Designing a minibinder for universal stress protein

The target is universal stress protein, with this sequence: MTSAAYSKIVVAVDGSSTSDLAVDEAIRVASPGGATVLALYIVDIGTPMFDAGYYDPSQLQKAFEESGQRALQGAAQRLAGAGVAHETRLVSAAAVPGDIGASINEAARQWGADLLVIGTHGRRGVRRLVLGSVAEAVIRQSTMPVLLVRGEAKAD

The binder starts from this sequence: SRRLVFEREEDPEEGVEILTAEFEYDGDTIFVEIVIDEEGVAFFVYSGQIILPRSKSKADVSEEEIYDLADEYADEFIRLLRIRRAQ

Modelled complex:
């Protein structure tokens, strides 16, 4: 019976230790019901900071795609090691350039996710959490449950 | 059913009002934080590293509904904890 557990979980990865914690949490949530996990990487060049004459967007795009493939391979290895069914996806053209959160939400919606897991560095005293801009954008726009995982508590 | 007792704080520089409460569930301390500003209401239910966020626009929620939503989201967080422990 699978009615109480999640079925399709998206985890956003970027190769950081914080995203590794998010992958670990996705594993914990996926395992009881046999959910499939999609590890997702968004390529987002954002606003260029170089002078226009020295900027090469295709070279920067390729570098991000290579970094993303390595991050996805690491996530896939962790998921496979845990016996969790999984897929990976690199999104080369952000749905909204400069807004990684919107791109995450759109990819999760298209894949039919019922849970989105993302890492954050949110730290505050006991009275208020401080979220990163990506987490805040995801929460504001999401059409499915979101689970945040706070960083720096574990390392692989 | 649990009864959440909120402490209220205002931050005039940020233009926000913050409500905080906590309760115990199965050995975990669970925190509920509600942030209210001109754009809307954000809810955060959390314990340890796990955070369940929710939000509503100002047009979508009355002041009285905020407390009912907080209870609903706390229940949702408890269901998440149960799923995690089933492994």
């Amino acid at each position: 019976m699978t009615s109480a557990a999640y079925s399709k979980i998206v985890v956003a990865v970027d190769g950081s230790s914080t995203s590794d914690l998010a992958v670990d949490e996705a594993i914990r949530v996926a395992s009881p019901g046999g959910a499939t996990v999609l590890a997702l990487y968004i390529v987002d060049i954002g606003t260029p900071m170089f002078d226009a004459g020295y900027y090469d967007p295709s070279q920067l795009q390729k570098a991000f795609e290579e970094s993303g493939q390595r991050a996805l391979q690491g996530a896939a290895q962790r998921l496979a090691g845990a016996g969790v069914a999984h897929e990976t996806r690199l999104v080369s053209a952000a749905a909204v350039p400069g807004d990684i959160g919107a791109s995450i939400n759109e990819a999760a919606r298209q894949w039919g996710a019922d849970l989105l897991v993302i890492g954050t560095h949110g730290r505050r005293g006991v009275r208020r959490l401080v979220l990163g801009s990506v987490a805040e954008a995801v929460i504001r726009q999401s059409t499915m449950p979101v689970l945040l995982v706070r960083g720096e508590a574990k390392a692989d | 059913s649990r009864r959440l007792v909120f402490e209220r704080e205002e931050d005039p520089e940020e233009g926000v009002e913050i409500l905080t409460a906590e309760f115990e569930y199965d050995g975990d301390t669970i925190f509920v934080e509600i942030v209210i500003d001109e754009e809307g209401v954000a809810f955060f239910v959390y314990s340890g590293q796990i955070i369940l966020p929710r939000s509503k626009s100002k047009a979508d929620v009355s002041e009285e509904e905020i407390y009912d939503l907080a209870d609903e989201y706390a229940d949702e967080f408890i269901r998440l904890l149960r799923i995690r422990r089933a492994q």

The structures and the effects on binding are all computational predictions, not experimental measurements.

1. What happens when Q49F puts an aromatic ring in place of a glutamine in a binder loop? The calculation disfavors it relative to the starting design. Binder Gln49 lies against target Arg150, pairs with it backbone to backbone, and also hydrogen bonds to its backbone through the side chain. Phenylalanine cannot make that side-chain bond, which may be the trouble, but the mutant has no reliably modeled position on the target, so its contacts cannot be read. The starting design stays.

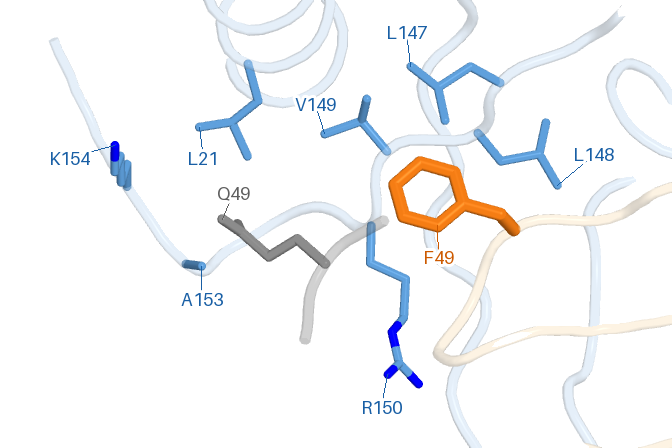
Q49F is laid onto the earlier design's pose near target Val149 and Arg150, with the old side chain in gray, the new one in orange and target residues in blue. In every panel, a dashed line is a polar contact in that particular model; the description keeps to bonds found in a majority of the models.

2. How does the binder fare with F44Y and S55A together, in its fourth and fifth strands? The pair is favored by the calculation. Binder Tyr44 adds a hydroxyl while keeping the nonpolar contacts that Phe44 makes with target Leu129 and Leu131. Binder Ser55 only grazes target Ile139, and Ala55 has no consistent partner. Elsewhere, binder Ile18 gains contact with target Arg127, and binder Ile83 with target Val29. Neither mutation can be credited alone, and both are carried forward in the best design so far.

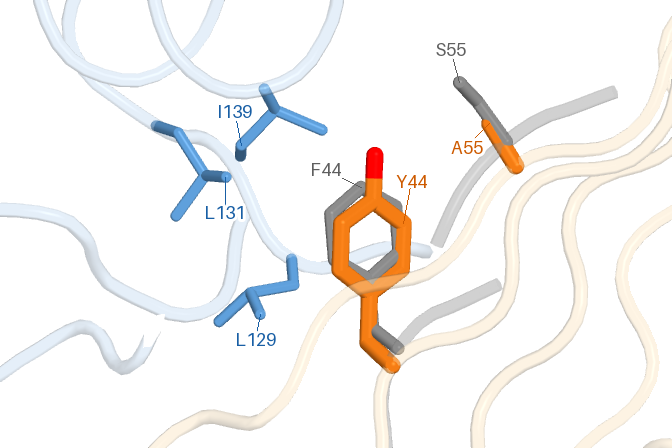
F44Y and S55A are shown with target Leu129, Leu131 and Ile139.

3. What if E33Q removes a negative charge from the binder's third strand? This design is disfavored by the calculation. Binder Glu33 forms a salt bridge with target Arg124, rests against Arg128 and hydrogen bonds to the backbone of Leu129. Gln33, similar in shape but neutral, keeps all of this except the salt bridge, and binder Ile18 also loses touch with target Arg127. A reasonable inference is that an acid suits this arginine-rich stretch of the target. Glu33 is retained.

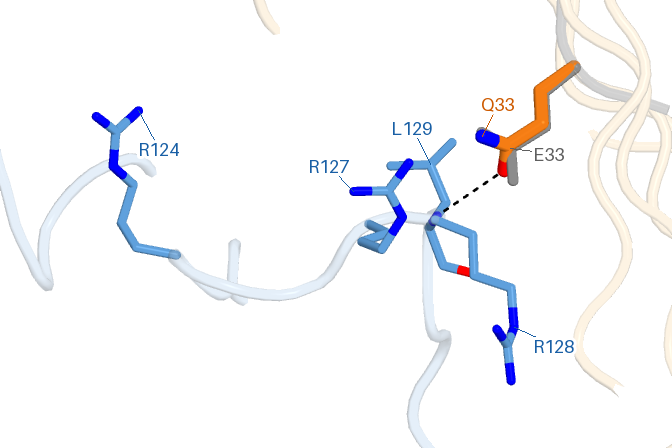
E33Q is shown among target Arg124, Arg127, Arg128 and Leu129.

4. What comes of I51W, which places the largest side chain in the binder's fifth strand? The calculation strongly disfavors it. Like Ile51, Trp51 touches target Leu129, Leu148 and Arg150 and shares a backbone hydrogen bond with Leu148. The losses appear nearby: binder Tyr44 parts from target Leu129 and Leu131, and binder Gly48 loses its backbone hydrogen bond to target Arg150. The indole probably fits this site poorly and unsettles its neighbors. The mutation is dropped.

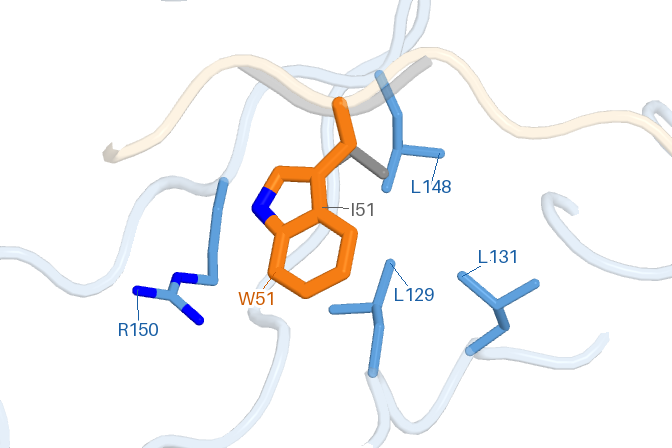
I51W is shown with target Leu129, Leu131, Leu148 and Arg150.

5. Suppose I18M, in the binder's second strand, is combined with I83P, in its helix: what follows? The combination is strongly disfavored. Beforehand, binder Ile18 contacts target Arg127 and Arg128, while binder Ile83 sits against target Ala5, Tyr6 and Val29. Afterward, the model cannot place the binder with confidence. Proline lacks the backbone amide hydrogen that a helix relies on, making I83P a natural suspect, although its effect cannot be separated from that of I18M. Both isoleucines stay.

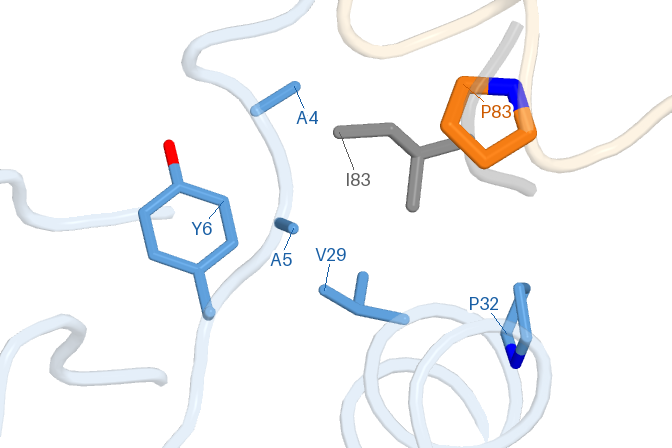
I83P is shown near target Ala5, Tyr6, Val29 and Pro32.

6. How does R84K, an exchange of positive residues in the binder's helix, compare with the best design so far? The lysine is disfavored by the calculation. Binder Arg84 touches target Glu25 and forms a salt bridge with it, though it lies near the like charge of target Arg28. Lys84 keeps the bridge and contacts target Glu25, Arg28 and Val29, while binder Arg54 gains a hydrogen bond to the backbone of target Val146. These contacts do not explain the result. Arg84 is kept.

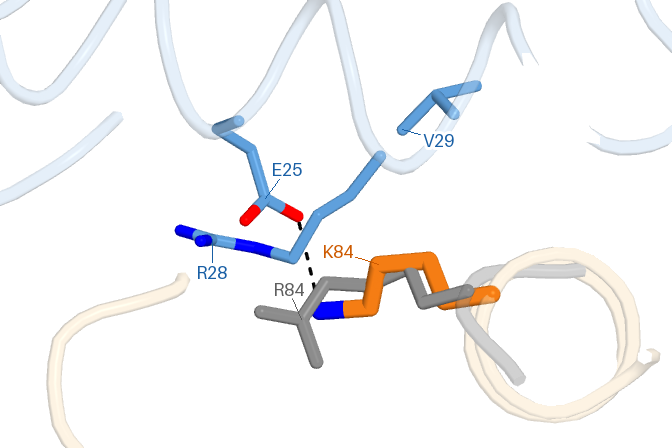
R84K is shown beside target Glu25, Arg28 and Val29.

7. What about I51L, which keeps the size of this fifth-strand side chain and moves its branch point? The calculation disfavors the change. Binder Leu51 preserves the backbone hydrogen bond and packing with target Leu148, but lacks the contacts that Ile51 makes with target Leu129 and Arg150. Binder Tyr44 also loses target Leu131. Since the two side chains are isomers, shape appears to matter here beyond volume and hydrophobicity. Ile51 remains.

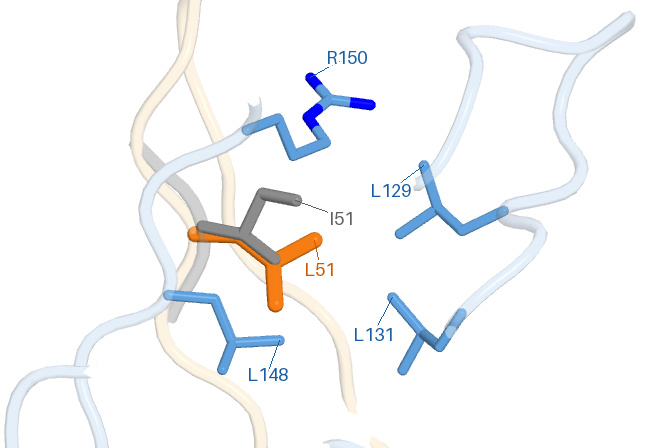
I51L is shown amid target Leu129, Leu131, Leu148 and Arg150.

8. And I51V, which keeps isoleucine's branching but is one carbon shorter? Valine is strongly disfavored by the calculation. Binder Val51 still reaches target Leu129, Leu148 and Arg150 and holds the backbone bond to Leu148, so the contacts alone do not account for so large a penalty. It may fill the space less completely. Taken with tryptophan and leucine, it suggests a site closely matched to isoleucine in both size and shape, and isoleucine stays.

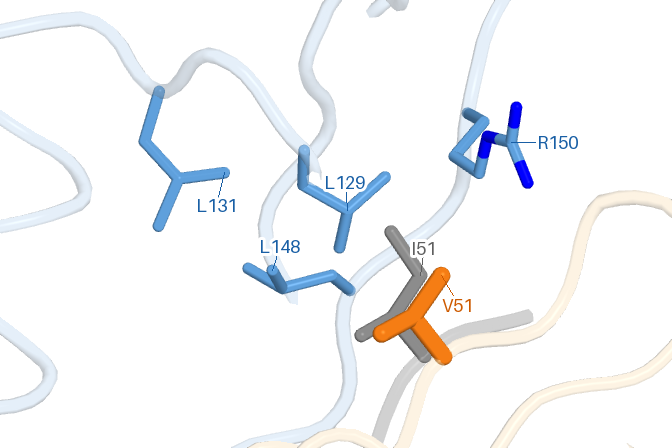
I51V is shown against target Leu129, Leu131, Leu148 and Arg150.

9. What does I50Y do, one position earlier in the same binder strand? It yields a design that the calculation strongly disfavors. Binder Ile50 nestles against target Glu25 and Leu147, whereas no dependable arrangement of the complex emerges with Tyr50. The binder residues on either side both hydrogen bond to the target's backbone, so a long, rigid ring between them might obstruct that pairing. This remains an inference, and the mutation is set aside.

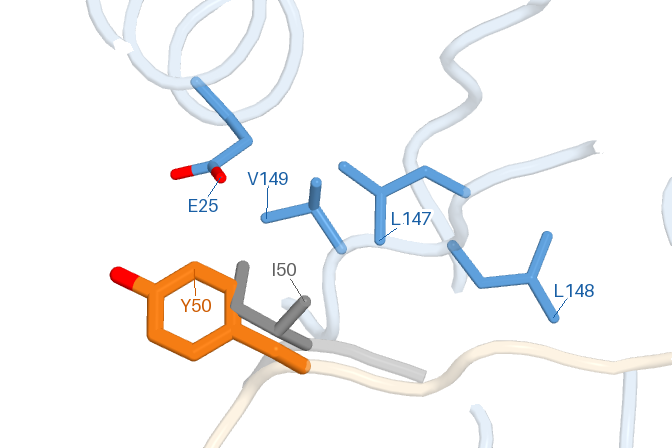
I50Y is shown with target Glu25, Leu147, Leu148 and Val149.

10. How is a tyrosine received further along that strand, with L52Y? The calculation strongly favors it. Binder Leu52 makes only glancing contact with target Val146, while Tyr52 settles against target Pro145. In the helix, binder Leu80 also picks up target Tyr6. Aromatic faces pack well against proline rings, so the predicted gain plausibly comes from giving an underused position a suitable partner. L52Y joins F44Y and S55A in the best design so far.

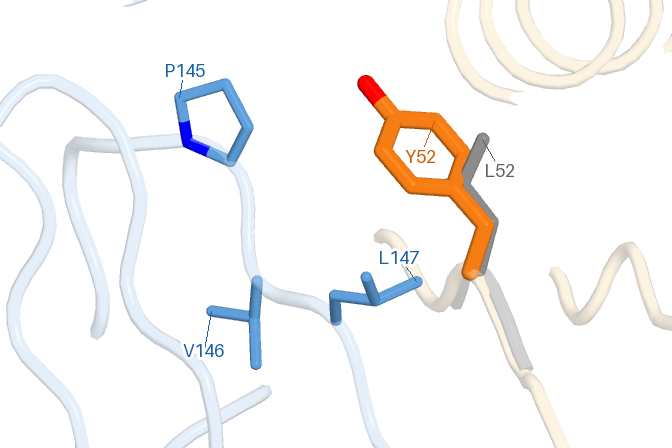
L52Y is shown alongside target Pro145, Val146 and Leu147.

11. What is the effect of E9T, which trades an acid in the binder's first strand for a small neutral residue? The calculation is essentially indifferent. Binder Glu9 lies against target Arg127 and forms a salt bridge with it, while Thr9 makes no lasting contact. The bridge from binder Glu33 to target Arg124 also disappears, as does the contact of binder Val35 with target Arg128. These interactions seem to add little here, which cautions against blaming the E33Q result on that particular bridge alone. Glu9 stays.

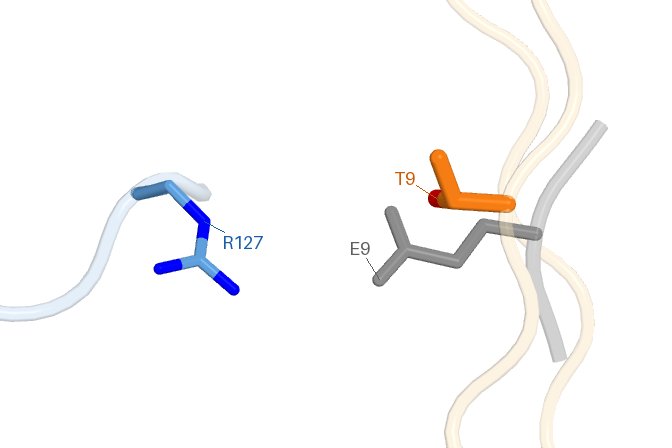
E9T is shown next to target Arg127.

12. What happens when D37G strips the side chain from a binder loop residue? The design comes out about level with the best design so far. Binder Asp37 forms a salt bridge with target Arg140, and Gly37 has no stable contact with the target. Charged groups give up favorable interactions with water in order to pair, which may leave this bridge with little net value. The mutation is not carried forward.

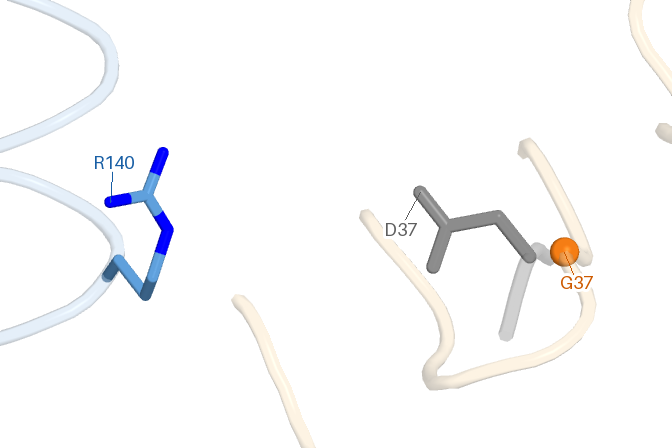
D37G is shown near target Arg140.

13. Where does P53A, in the binder's fifth strand, leave the design? Alanine is favored by the calculation. Binder Pro53 touches target Ile139, Val146 and Leu148. Ala53 keeps the packing only with Ile139, but forms a backbone hydrogen bond with Val146. Alanine has the amide hydrogen that proline lacks, so the likely benefit is longer pairing between the binder and target strands. Binder Ala42, Tyr44 and Arg54 also gain contacts with target Arg140, Ile139 and Pro145, respectively. Meanwhile, binder Ile18 and Val35 lose their respective contacts with target Arg127 and Arg128, and binder Glu33 loses its bridge to target Arg124. P53A is carried forward.

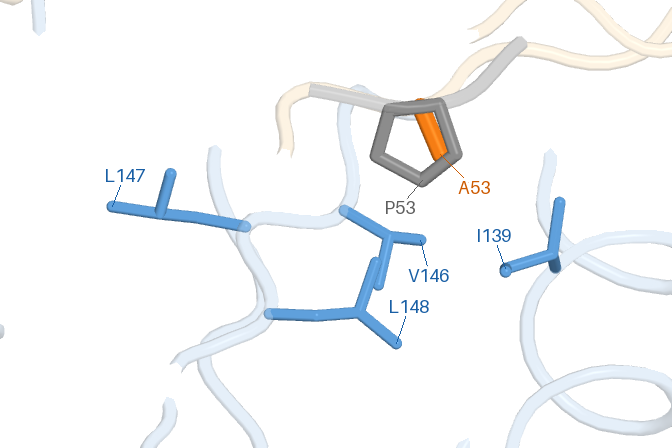
P53A is shown with target Ile139, Val146, Leu147 and Leu148.

14. What if A42L and Y44G together shift bulk along the binder's fourth strand? The calculation has no clear preference. Binder Ala42 contacts target Arg140, whereas Leu42 contacts Ile139. Binder Tyr44 covers target Leu129, Leu131 and Ile139, whereas Gly44 scarcely reaches Leu129. Binder Glu39 gains contact with target Arg140, but it and binder Asp37 come close to the like charge of target Glu136. The leucine may compensate for the missing ring, though no design tests either mutation alone. Neither is kept.

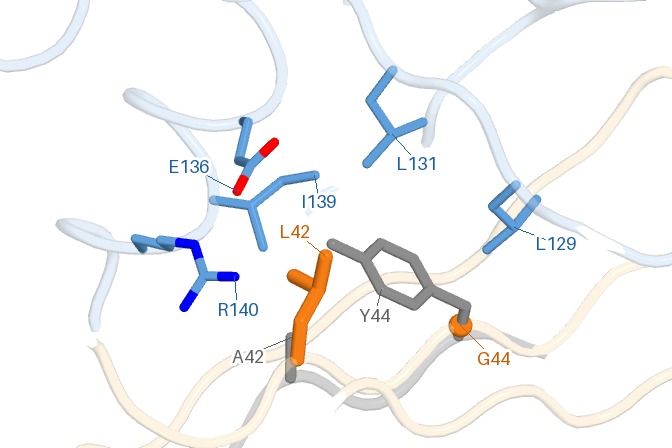
Y44G and A42L are shown with target Leu129, Leu131, Glu136, Ile139 and Arg140.

15. How does V35Q, a longer and more polar side chain in the binder's third strand, turn out? It is neither favored nor disfavored to any clear degree. Binder Val35 only brushes target Arg128 and Arg140, while Gln35 lies along Arg128 and hydrogen bonds to the backbone of target Leu129. However, binder Ala42 loses target Arg140, binder Ile50 loses target Val149, and binder Gly48 gives up its backbone hydrogen bond to target Arg150. The gains and losses may simply cancel, and Val35 stays.

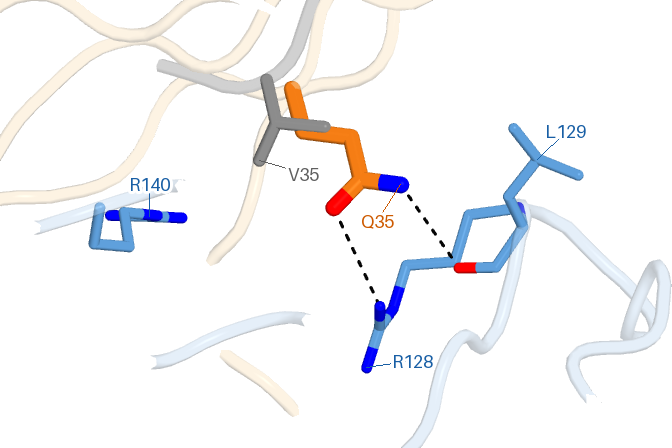
V35Q is shown near target Arg128, Leu129 and Arg140.

The best design overall carries F44Y, L52Y, P53A and S55A. The calculation strongly favors it over the start and models its interface with confidence.

Its sequence is: SRRLVFEREEDPEEGVEILTAEFEYDGDTIFVEIVIDEEGVAFYVYSGQIIYARAKSKADVSEEEIYDLADEYADEFIRLLRIRRAQ

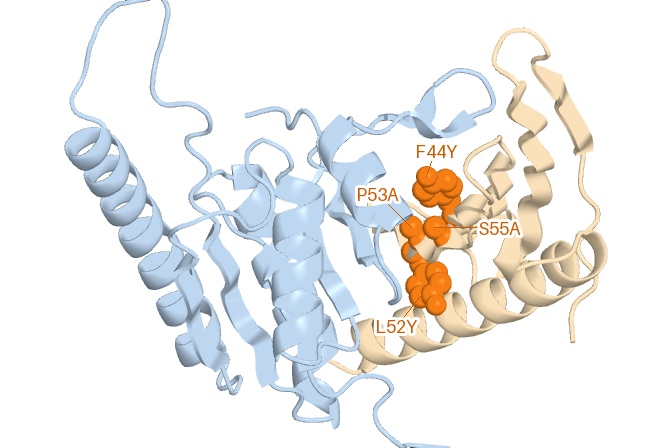
The whole final complex is shown with the target in pale blue, the binder in pale orange and the side chains changed by F44Y, L52Y, P53A and S55A as orange spheres.

What, then, does this target want from a binder? The predictions favor a segment that pairs with the target's strand, with binder Gln49, Ile51 and Ala53 making backbone hydrogen bonds to target Arg150, Leu148 and Val146. Along this binder segment they prefer a polar glutamine at 49, isoleucines at 50 and 51, an aromatic tyrosine at 52 against target Pro145, and a residue with a free backbone amide hydrogen, such as alanine, at 53.

Around that core, the favored design lays the nonpolar Leu80 and Ile83 of its helix against target Val29 and nearby residues, and pairs binder Arg84 with target Glu25. It keeps an acid at binder position 33, near the target's arginines. Binder Tyr44 and Tyr46 cover the nonpolar patch around target Leu129, although the ring at 44 can be spared when A42L accompanies its loss. The salt bridges from binder Glu9 and Asp37 each appear dispensable.

The predictions argue against phenylalanine at binder position 49, tyrosine at 50, and tryptophan, leucine or valine at 51. They also disfavor the seemingly mild E33Q and R84K, and a helix proline at 83, at least in combination with I18M. Overall, they favor backbone pairing and closely fitted side chains along the central strand over added polar contacts at its margins.